Design review of a minibinder against a YwqK family antitoxin

The binder covers a patch of β-strands and adjoining loops on a YwqK family antitoxin from Aureivirga, where leucine and tryptophan side chains lie among lysines and acidic residues. The binder itself is a helical protein of 74 residues.

Target sequence: MKKVLFTISVLIGLGLSAQTKEPTYEKNEDLVKVTYYHDNGEVREQGFFKDKRLHGTWVKYNSNGEKVTLGNYYNGKKVGKWLFWQDDVLKEVNYDNNQVASVSKWKEASKVAYK

Starting design: MKRARILVDYLLENPEVLASMTAEQVDFIIDMLADYAQSPELIDELEAYADEMLASGKVDVTKLKKLIERLREQ

The predicted pose of the binder on its target:
């Protein structure tokens, strides 16, 4: 009895872990919301398509569920302010139709005071 | 801890940044603050920031104020 339950639980867990979850799509009017998943089943990336092009707010997550990228697309191109975490550095990139307009970084101040 | 200080500094140095963001982008910032901001000092700075943004009338600070209340109750 107990050995059978243990074996079944392991097989079920293994089967779920081995199966890569396909992207999901939710259509609402002229927008399609897409969700991509990591191999562990956690959300990897979410965003929208309009006319089959990247559009609106897009968010990426690492495999631990932490939000690591935030930005916007318009007509398939990166626009406006984008935020990235790279280790313990917050990177802000401003885009003009995929072209980098500016880059700024925030990291923990060393021994120097800041305003 | 490090990310909390960094994120608060980003907001303080860019006081109108949330006004340029969508509601989903603001939720992203709120979630990161919830995960990282645990010190009374950072919470006090966030409250001062939220009060300033409320006074400006350009930012909906409801979610930020609710976060601050939750953090203070811990």

All structures and shifts in binding described here are computed, not measured. Each candidate is made from, and compared with, the best design so far, called the reference.

1. Grafting R3Y, R5F and F28N onto the starting design greatly loosens its predicted grip. In the reference, binder Arg3 lies against target Trp85, hydrogen-bonds to the Asp87 backbone and forms a salt bridge with Asp88. Binder Phe28 rests on target Val59, Lys67 and Leu70, while binder Arg5 has no lasting contact. The candidate cannot be placed reliably, plausibly because it gives up both a charge pair and a nonpolar contact.

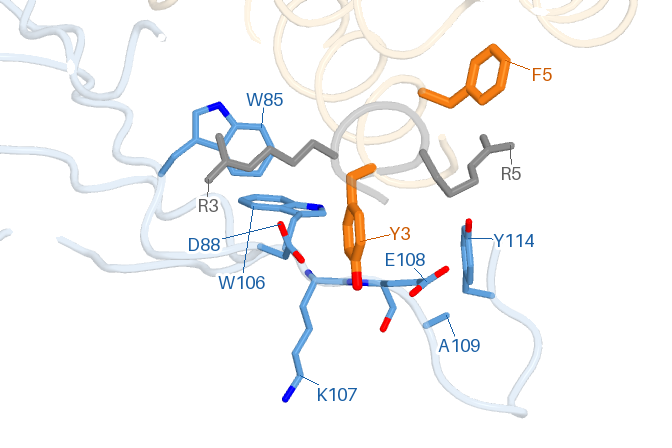
R3Y and R5F are overlaid on the reference pose near target Trp85, Asp88 and Glu108, with old side chains gray, new ones orange and target residues blue. These views use one predicted model apiece and draw its polar contacts as dashes; the text counts only contacts that most of the models share.

2. With R3P, I6L and D27E, predicted binding suffers badly, and no dependable pose emerges. In the reference, Ile6 of binder helix 1 fits against target Trp85, Asp88 and Trp106 through Glu108, whereas binder Asp27 has no steady partner. Proline removes the charge of binder Arg3 and may also disturb the helix.

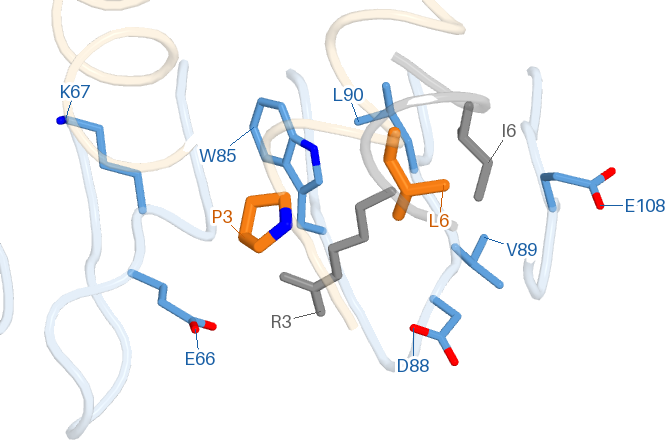
I6L and R3P are shown with target Trp85, Asp88 and Leu90.

3. Q25K with F28H seems to diminish modelled affinity sharply, leaving the binding mode uncertain. Both sit in binder helix 3, where Gln25 only grazes the target around Leu70 and Lys81. A lysine there could repel target Lys81, and histidine offers less nonpolar surface than binder Phe28.

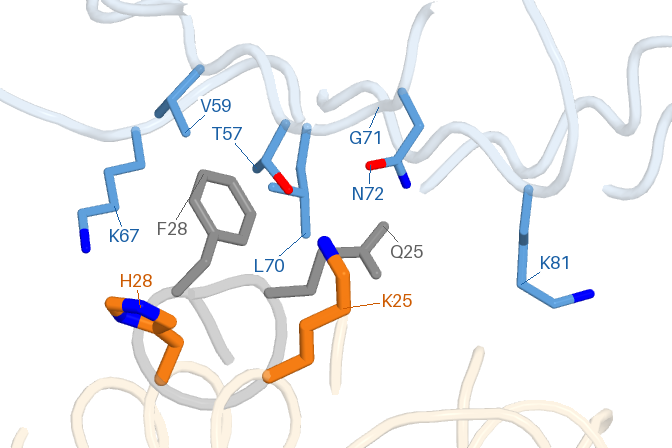
F28H and Q25K are overlaid on the reference pose near target Lys67, Leu70 and Lys81.

4. Adding I6L, Y10M and E24L loosens the predicted grip, and the candidate has no reliable placement. Binder Tyr10 ordinarily touches target Leu83, Leu90 and Trp106 and hydrogen-bonds to Glu92, a bond methionine cannot donate. Reshaping binder Ile6, or replacing binder Glu24 beside target Thr57, may also contribute.

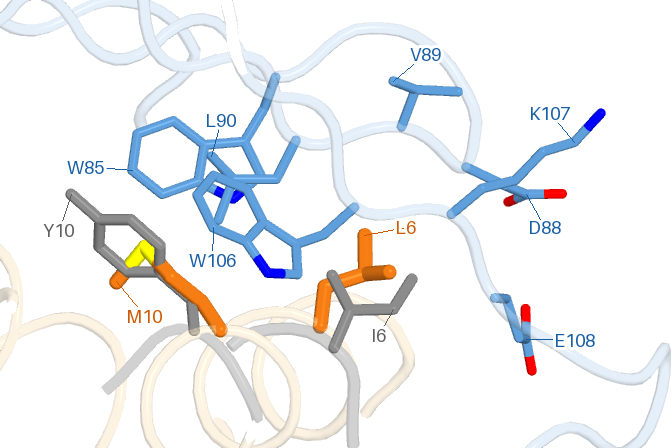
I6L and Y10M are shown with target Trp85, Leu90 and Trp106.

5. In the case of R3I and I6Y, computed binding suffers heavily. Isoleucine cannot pair with target Asp88, and tyrosine may crowd the space by target Trp85 and Trp106. Without a trustworthy pose, both explanations remain inferences.

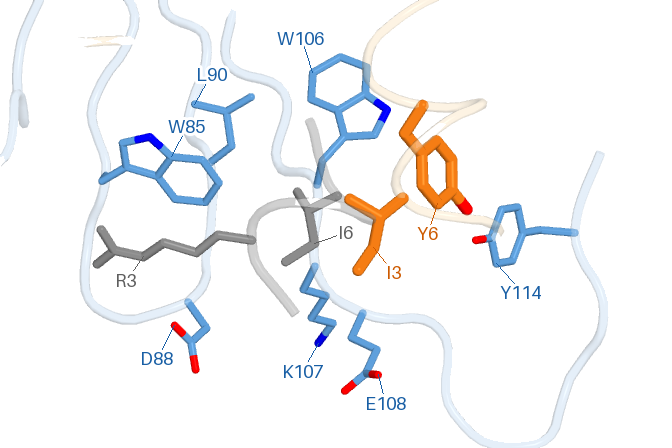
I6Y and R3I are overlaid on the reference pose near target Trp85, Asp88 and Trp106.

6. K2I with D27E seems to leave predicted affinity about intact, and the reference stays. Binder Ile2 leans on target Asp88 and Glu108 as the lysine does, suggesting that this charge is dispensable. Binder Glu27 merely brushes target Lys67.

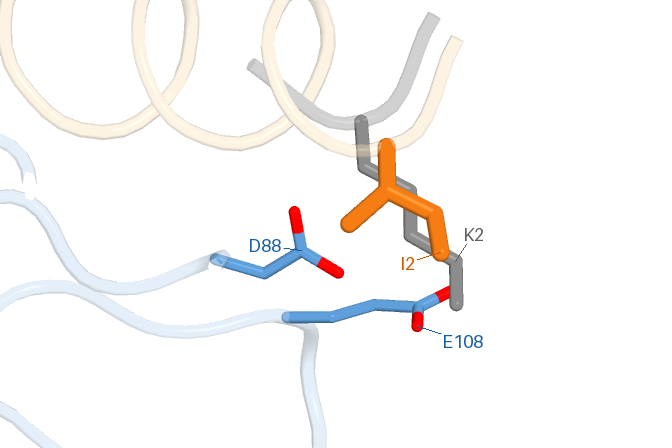
K2I is shown with target Asp88 and Glu108.

7. Grafting M32Y and Y49L onto the reference greatly improves its predicted grip, and both changes are carried forward. Binder Met32 simply rests on target Trp85; Tyr32 keeps that contact and adds hydrogen bonds to Trp85 and the target's Lys67 backbone. A ring tipped with a hydroxyl appears to suit this partly polar site. The binder shifts, bringing its Leu7 onto target Trp85 and Trp106 in place of its Ile6. Binder position 49 has no steady contact before or after, so Tyr32 is the likelier cause, though it is not tested alone.

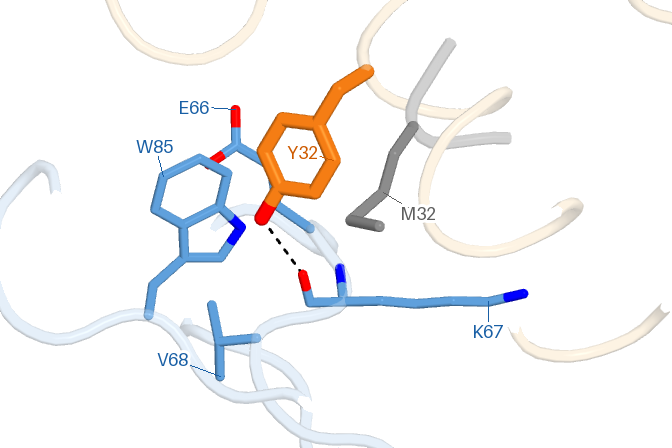
M32Y is shown with target Lys67 and Trp85.

8. With F28M and I29L, predicted binding suffers severely, and no pose is convincing. In the new reference, binder Phe28 nestles among target Lys67 through Leu70, Leu83, Trp85 and Leu90, while binder Ile29 meets target Trp106. Both replacements are nonpolar, which suggests that shape matters as well as hydrophobicity.

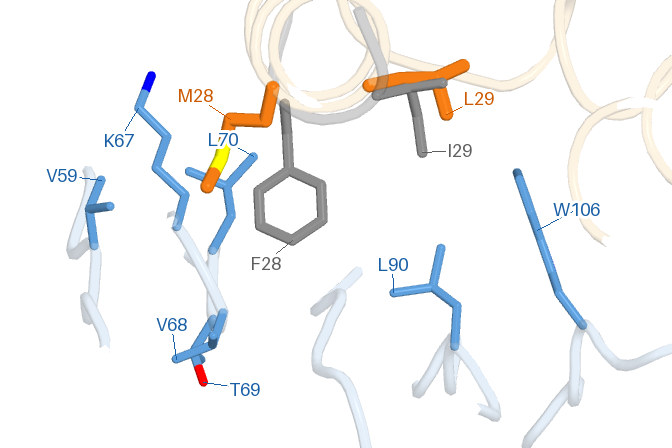
F28M and I29L are overlaid on the reference pose near target Val68, Leu70 and Trp106.

9. Q25E with Y32I seems to diminish computed affinity greatly, and the placement becomes unreliable. Binder Gln25 lies against target Leu70, Lys81 and Leu83 in the reference, so glutamate brings charge to a partly nonpolar spot. Isoleucine cannot make the side-chain hydrogen bonds of binder Tyr32.

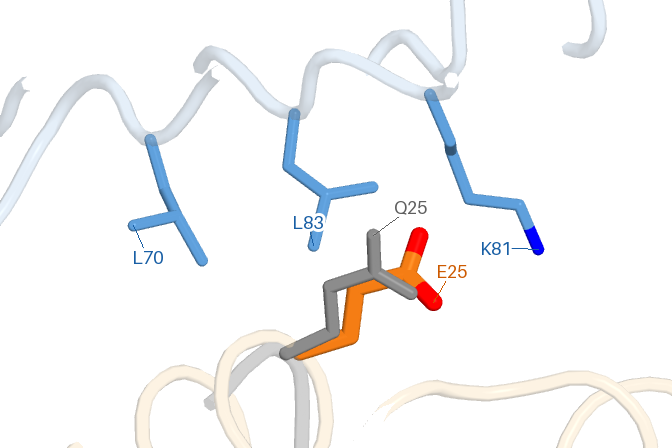
Q25E is overlaid on the reference pose near target Leu70, Lys81 and Leu83.

10. Introducing Q25E and Y32L greatly loosens the modelled grip, again without a settled pose. Leucine suits a helix better than isoleucine, so the repeated loss points toward the missing ring and hydroxyl, although the shared glutamate clouds the comparison.

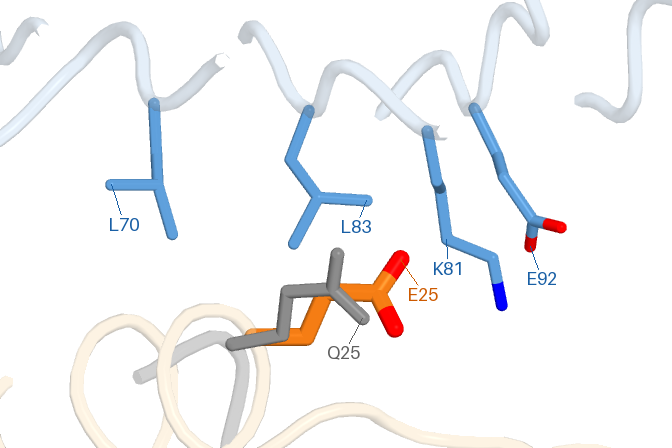
Q25E is overlaid on the reference pose near target Leu70, Lys81, Leu83 and Glu92.

11. As for Y10L, Q25M and D31E, predicted binding suffers badly. The changes remove a ring beside target Trp106, remove an amide beside target Lys81 and lengthen the acid that pairs with target Lys67. No reliable pose shows which matters most.

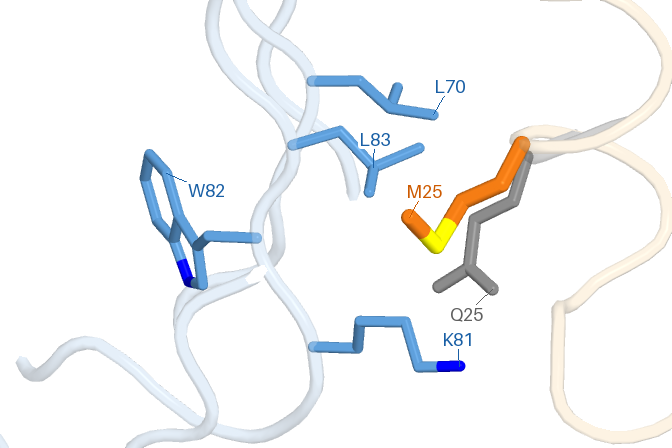
Q25M is overlaid on the reference pose near target Leu70, Lys81 and Leu83.

12. Y32M with Q38K seems to diminish predicted affinity sharply. Binder Met32 touches target Lys67 and Trp85 but lacks the tyrosine's hydrogen bonds. The pose moves, and binder Arg3 loses its bonds to target Asp87 and Asp88. Since binder loop position 38 has no steady contact either way, this strengthens the case for Tyr32.

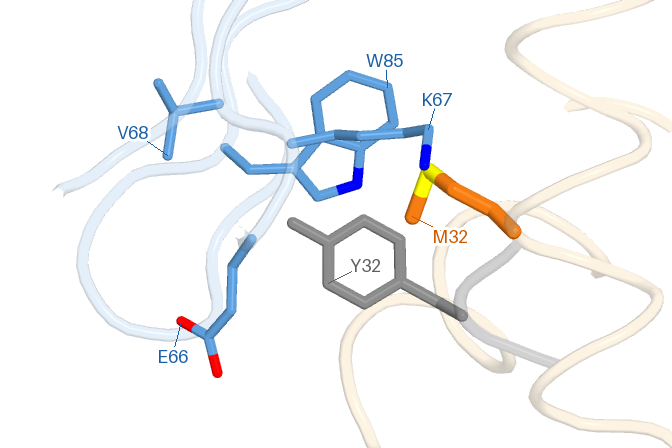
Y32M is shown with target Lys67 and Trp85.

13. Grafting R3I and M21Y onto the reference greatly loosens its computed grip, leaving the pose unresolved. Losing the arginine's bonds to target Asp87 and Asp88 is a likely cost. Binder Met21, in a loop, also touches target Trp106, where tyrosine may fit poorly.

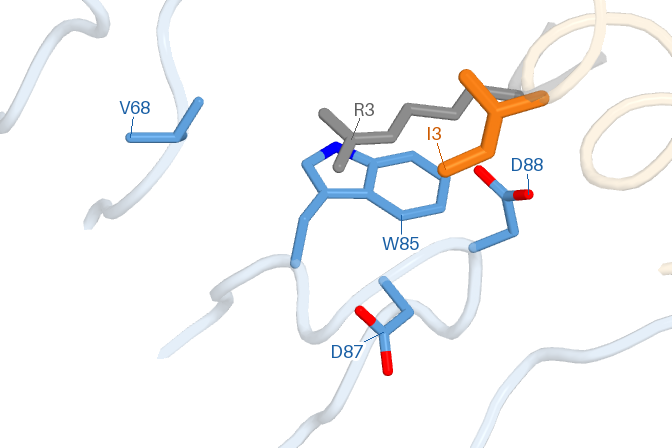
R3I is overlaid on the reference pose near target Trp85, Asp87 and Asp88.

14. With V8I, A34R and K63Q, predicted binding improves, and this candidate becomes the reference. These positions, in binder helices 1, 3 and 5, make no lasting target contact before or after, so the contacts do not explain the gain.

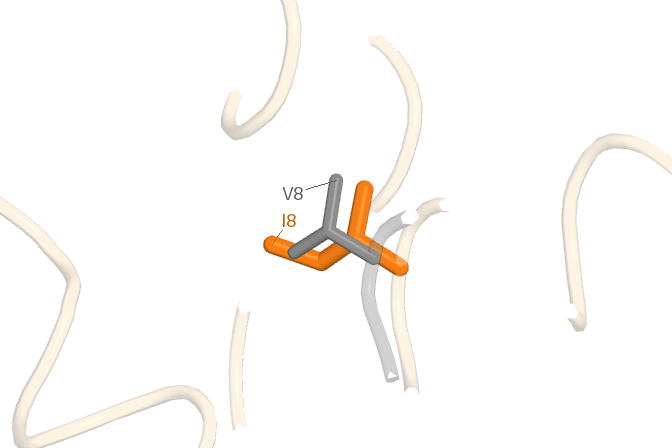
V8I is shown with no target residue close enough to draw.

15. Together, T22G, Q25E and V26R seem to diminish modelled affinity greatly. Binder Gln25 hydrogen-bonds to the backbone of target Lys81; Glu25 instead bonds to target Asn72 and touches Thr57. The binder shifts, and its Leu7, Leu11 and Val17 leave target Trp106. Binder positions 22 and 26 have no steady contact, so any effect from them is probably indirect.

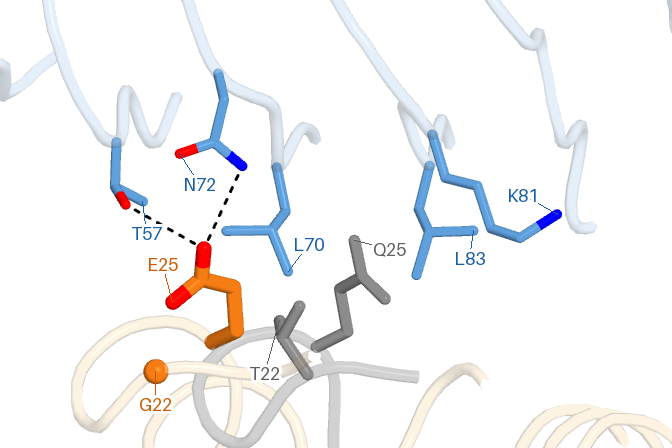
Q25E and T22G are shown with target Thr57, Asn72 and Lys81.

16. Adding Q25E and L54G leaves the predicted grip about unchanged, and neither is kept. Binder Glu25 bonds to target Asn72 while staying on Leu70, and binder position 54 has no steady contact. In a shifted pose, binder Ile6 takes over from Leu7 against target Trp85 and Trp106. Glutamate can thus be tolerated, which suggests that Q25E alone does not explain the losses in candidates 9, 10 and 15.

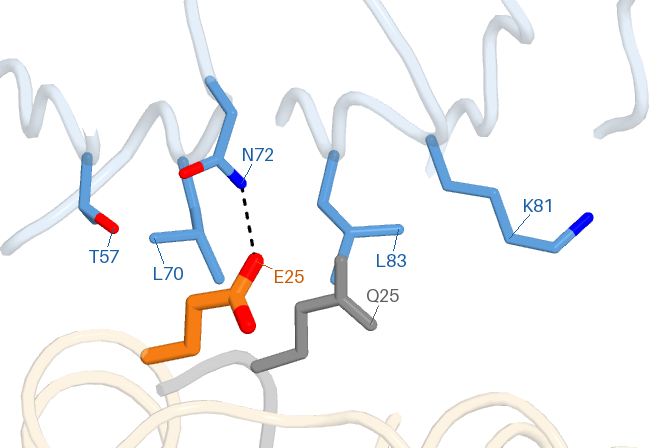
Q25E is shown with target Leu70, Asn72 and Lys81.

17. On the matter of L11Y and F28W, computed binding suffers heavily. Binder Trp28 keeps most of the phenylalanine's neighbors and adds a hydrogen bond to the target's Lys67 backbone. Binder Tyr11 trades target Trp106 for a bond to Glu92, and binder Leu7, Val17 and Met21 also leave that tryptophan. The new bonds apparently fail to repay the lost packing.

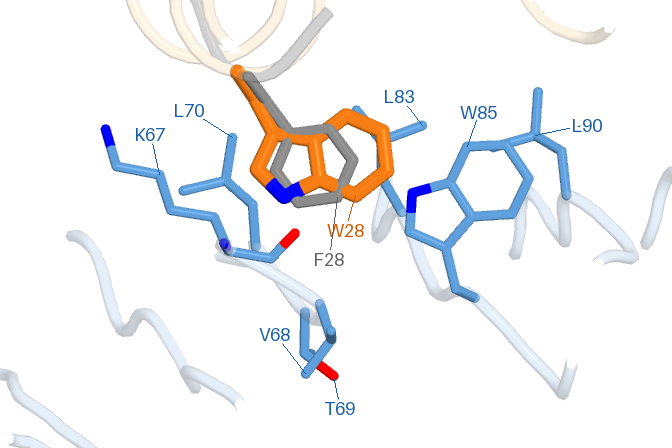
F28W is shown with target Lys67, Leu70, Leu83 and Trp85.

18. R5K with F28I seems to diminish predicted affinity severely, and no dependable pose results. Binder Arg5 has no steady partner, and lysine preserves its charge. The likelier cause is isoleucine, whose short, branched side chain may not span target Leu70, Leu83 and Leu90.

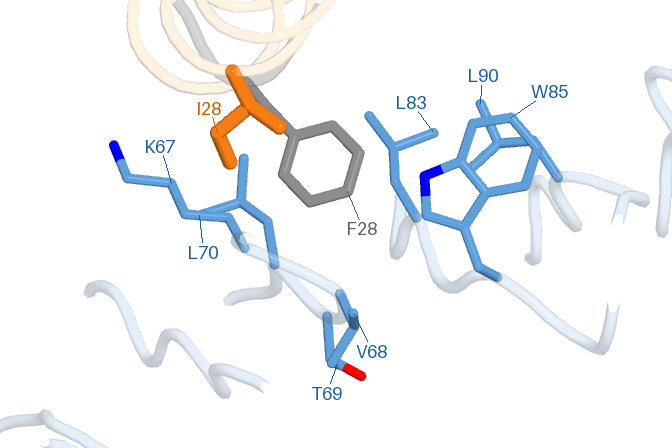
F28I is overlaid on the reference pose near target Leu70, Leu83 and Leu90.

19. Grafting I6N and V17Y onto the reference leaves its modelled grip about the same, and the reference stays. Binder Asn6 replaces packing against target Asp88, Lys107 and Glu108 with a hydrogen bond to Glu108. Binder Tyr17 keeps target Trp106 and adds a bond to Glu92. These gains may offset losses as the pose shifts, including the salt bridge from binder Lys2 to target Asp88.

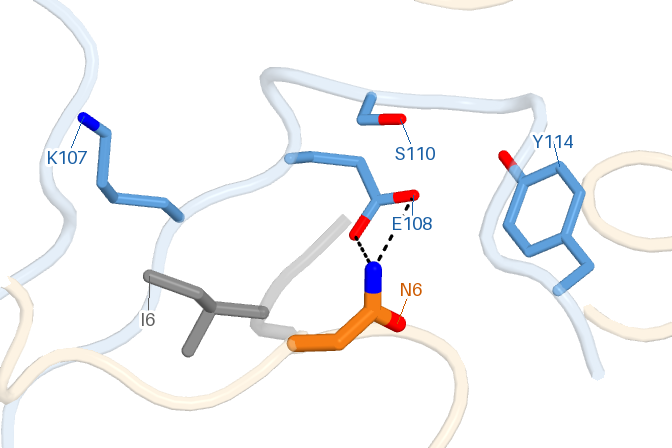
I6N is shown near target Lys107 and Glu108, with the old binder overlaid on the new pose.

The best design overall is candidate 14, which carries V8I, M32Y, A34R, Y49L and K63Q and is predicted to bind far better than the start.

Final design: MKRARILIDYLLENPEVLASMTAEQVDFIIDYLRDYAQSPELIDELEALADEMLASGKVDVTQLKKLIERLREQ

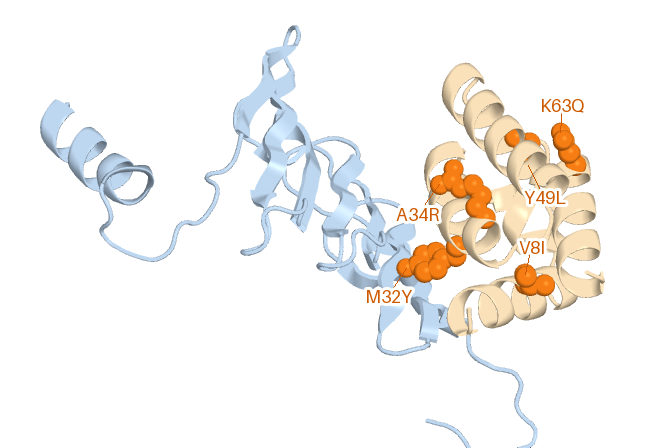
The final complex is shown with the target pale blue, the binder pale orange and side chains that differ from the start as orange spheres.

The predictions favor a binder anchored by Phe28 among the target's strand leucines, Tyr32 bonded to target Trp85 and the Lys67 backbone, and Arg3 reaching target Asp87 and Asp88. They also favor nonpolar cover for target Trp106, supplied here by binder Leu7, Tyr10, Leu11, Val17, Met21 and Ile29. Around these, binder Asp27 and Asp31 pair with target Lys67, and binder Ser20 and Gln25 hydrogen-bond to target Lys81.

Binder positions 2, 6, 17, 25 and 27 accept substitutions in some combinations. The predictions argue against uncovering target Trp106 for extra hydrogen bonds, and against replacing binder Arg3, Phe28 or Tyr32. Every candidate that replaces one of these anchors fares far worse, though each also carries other changes.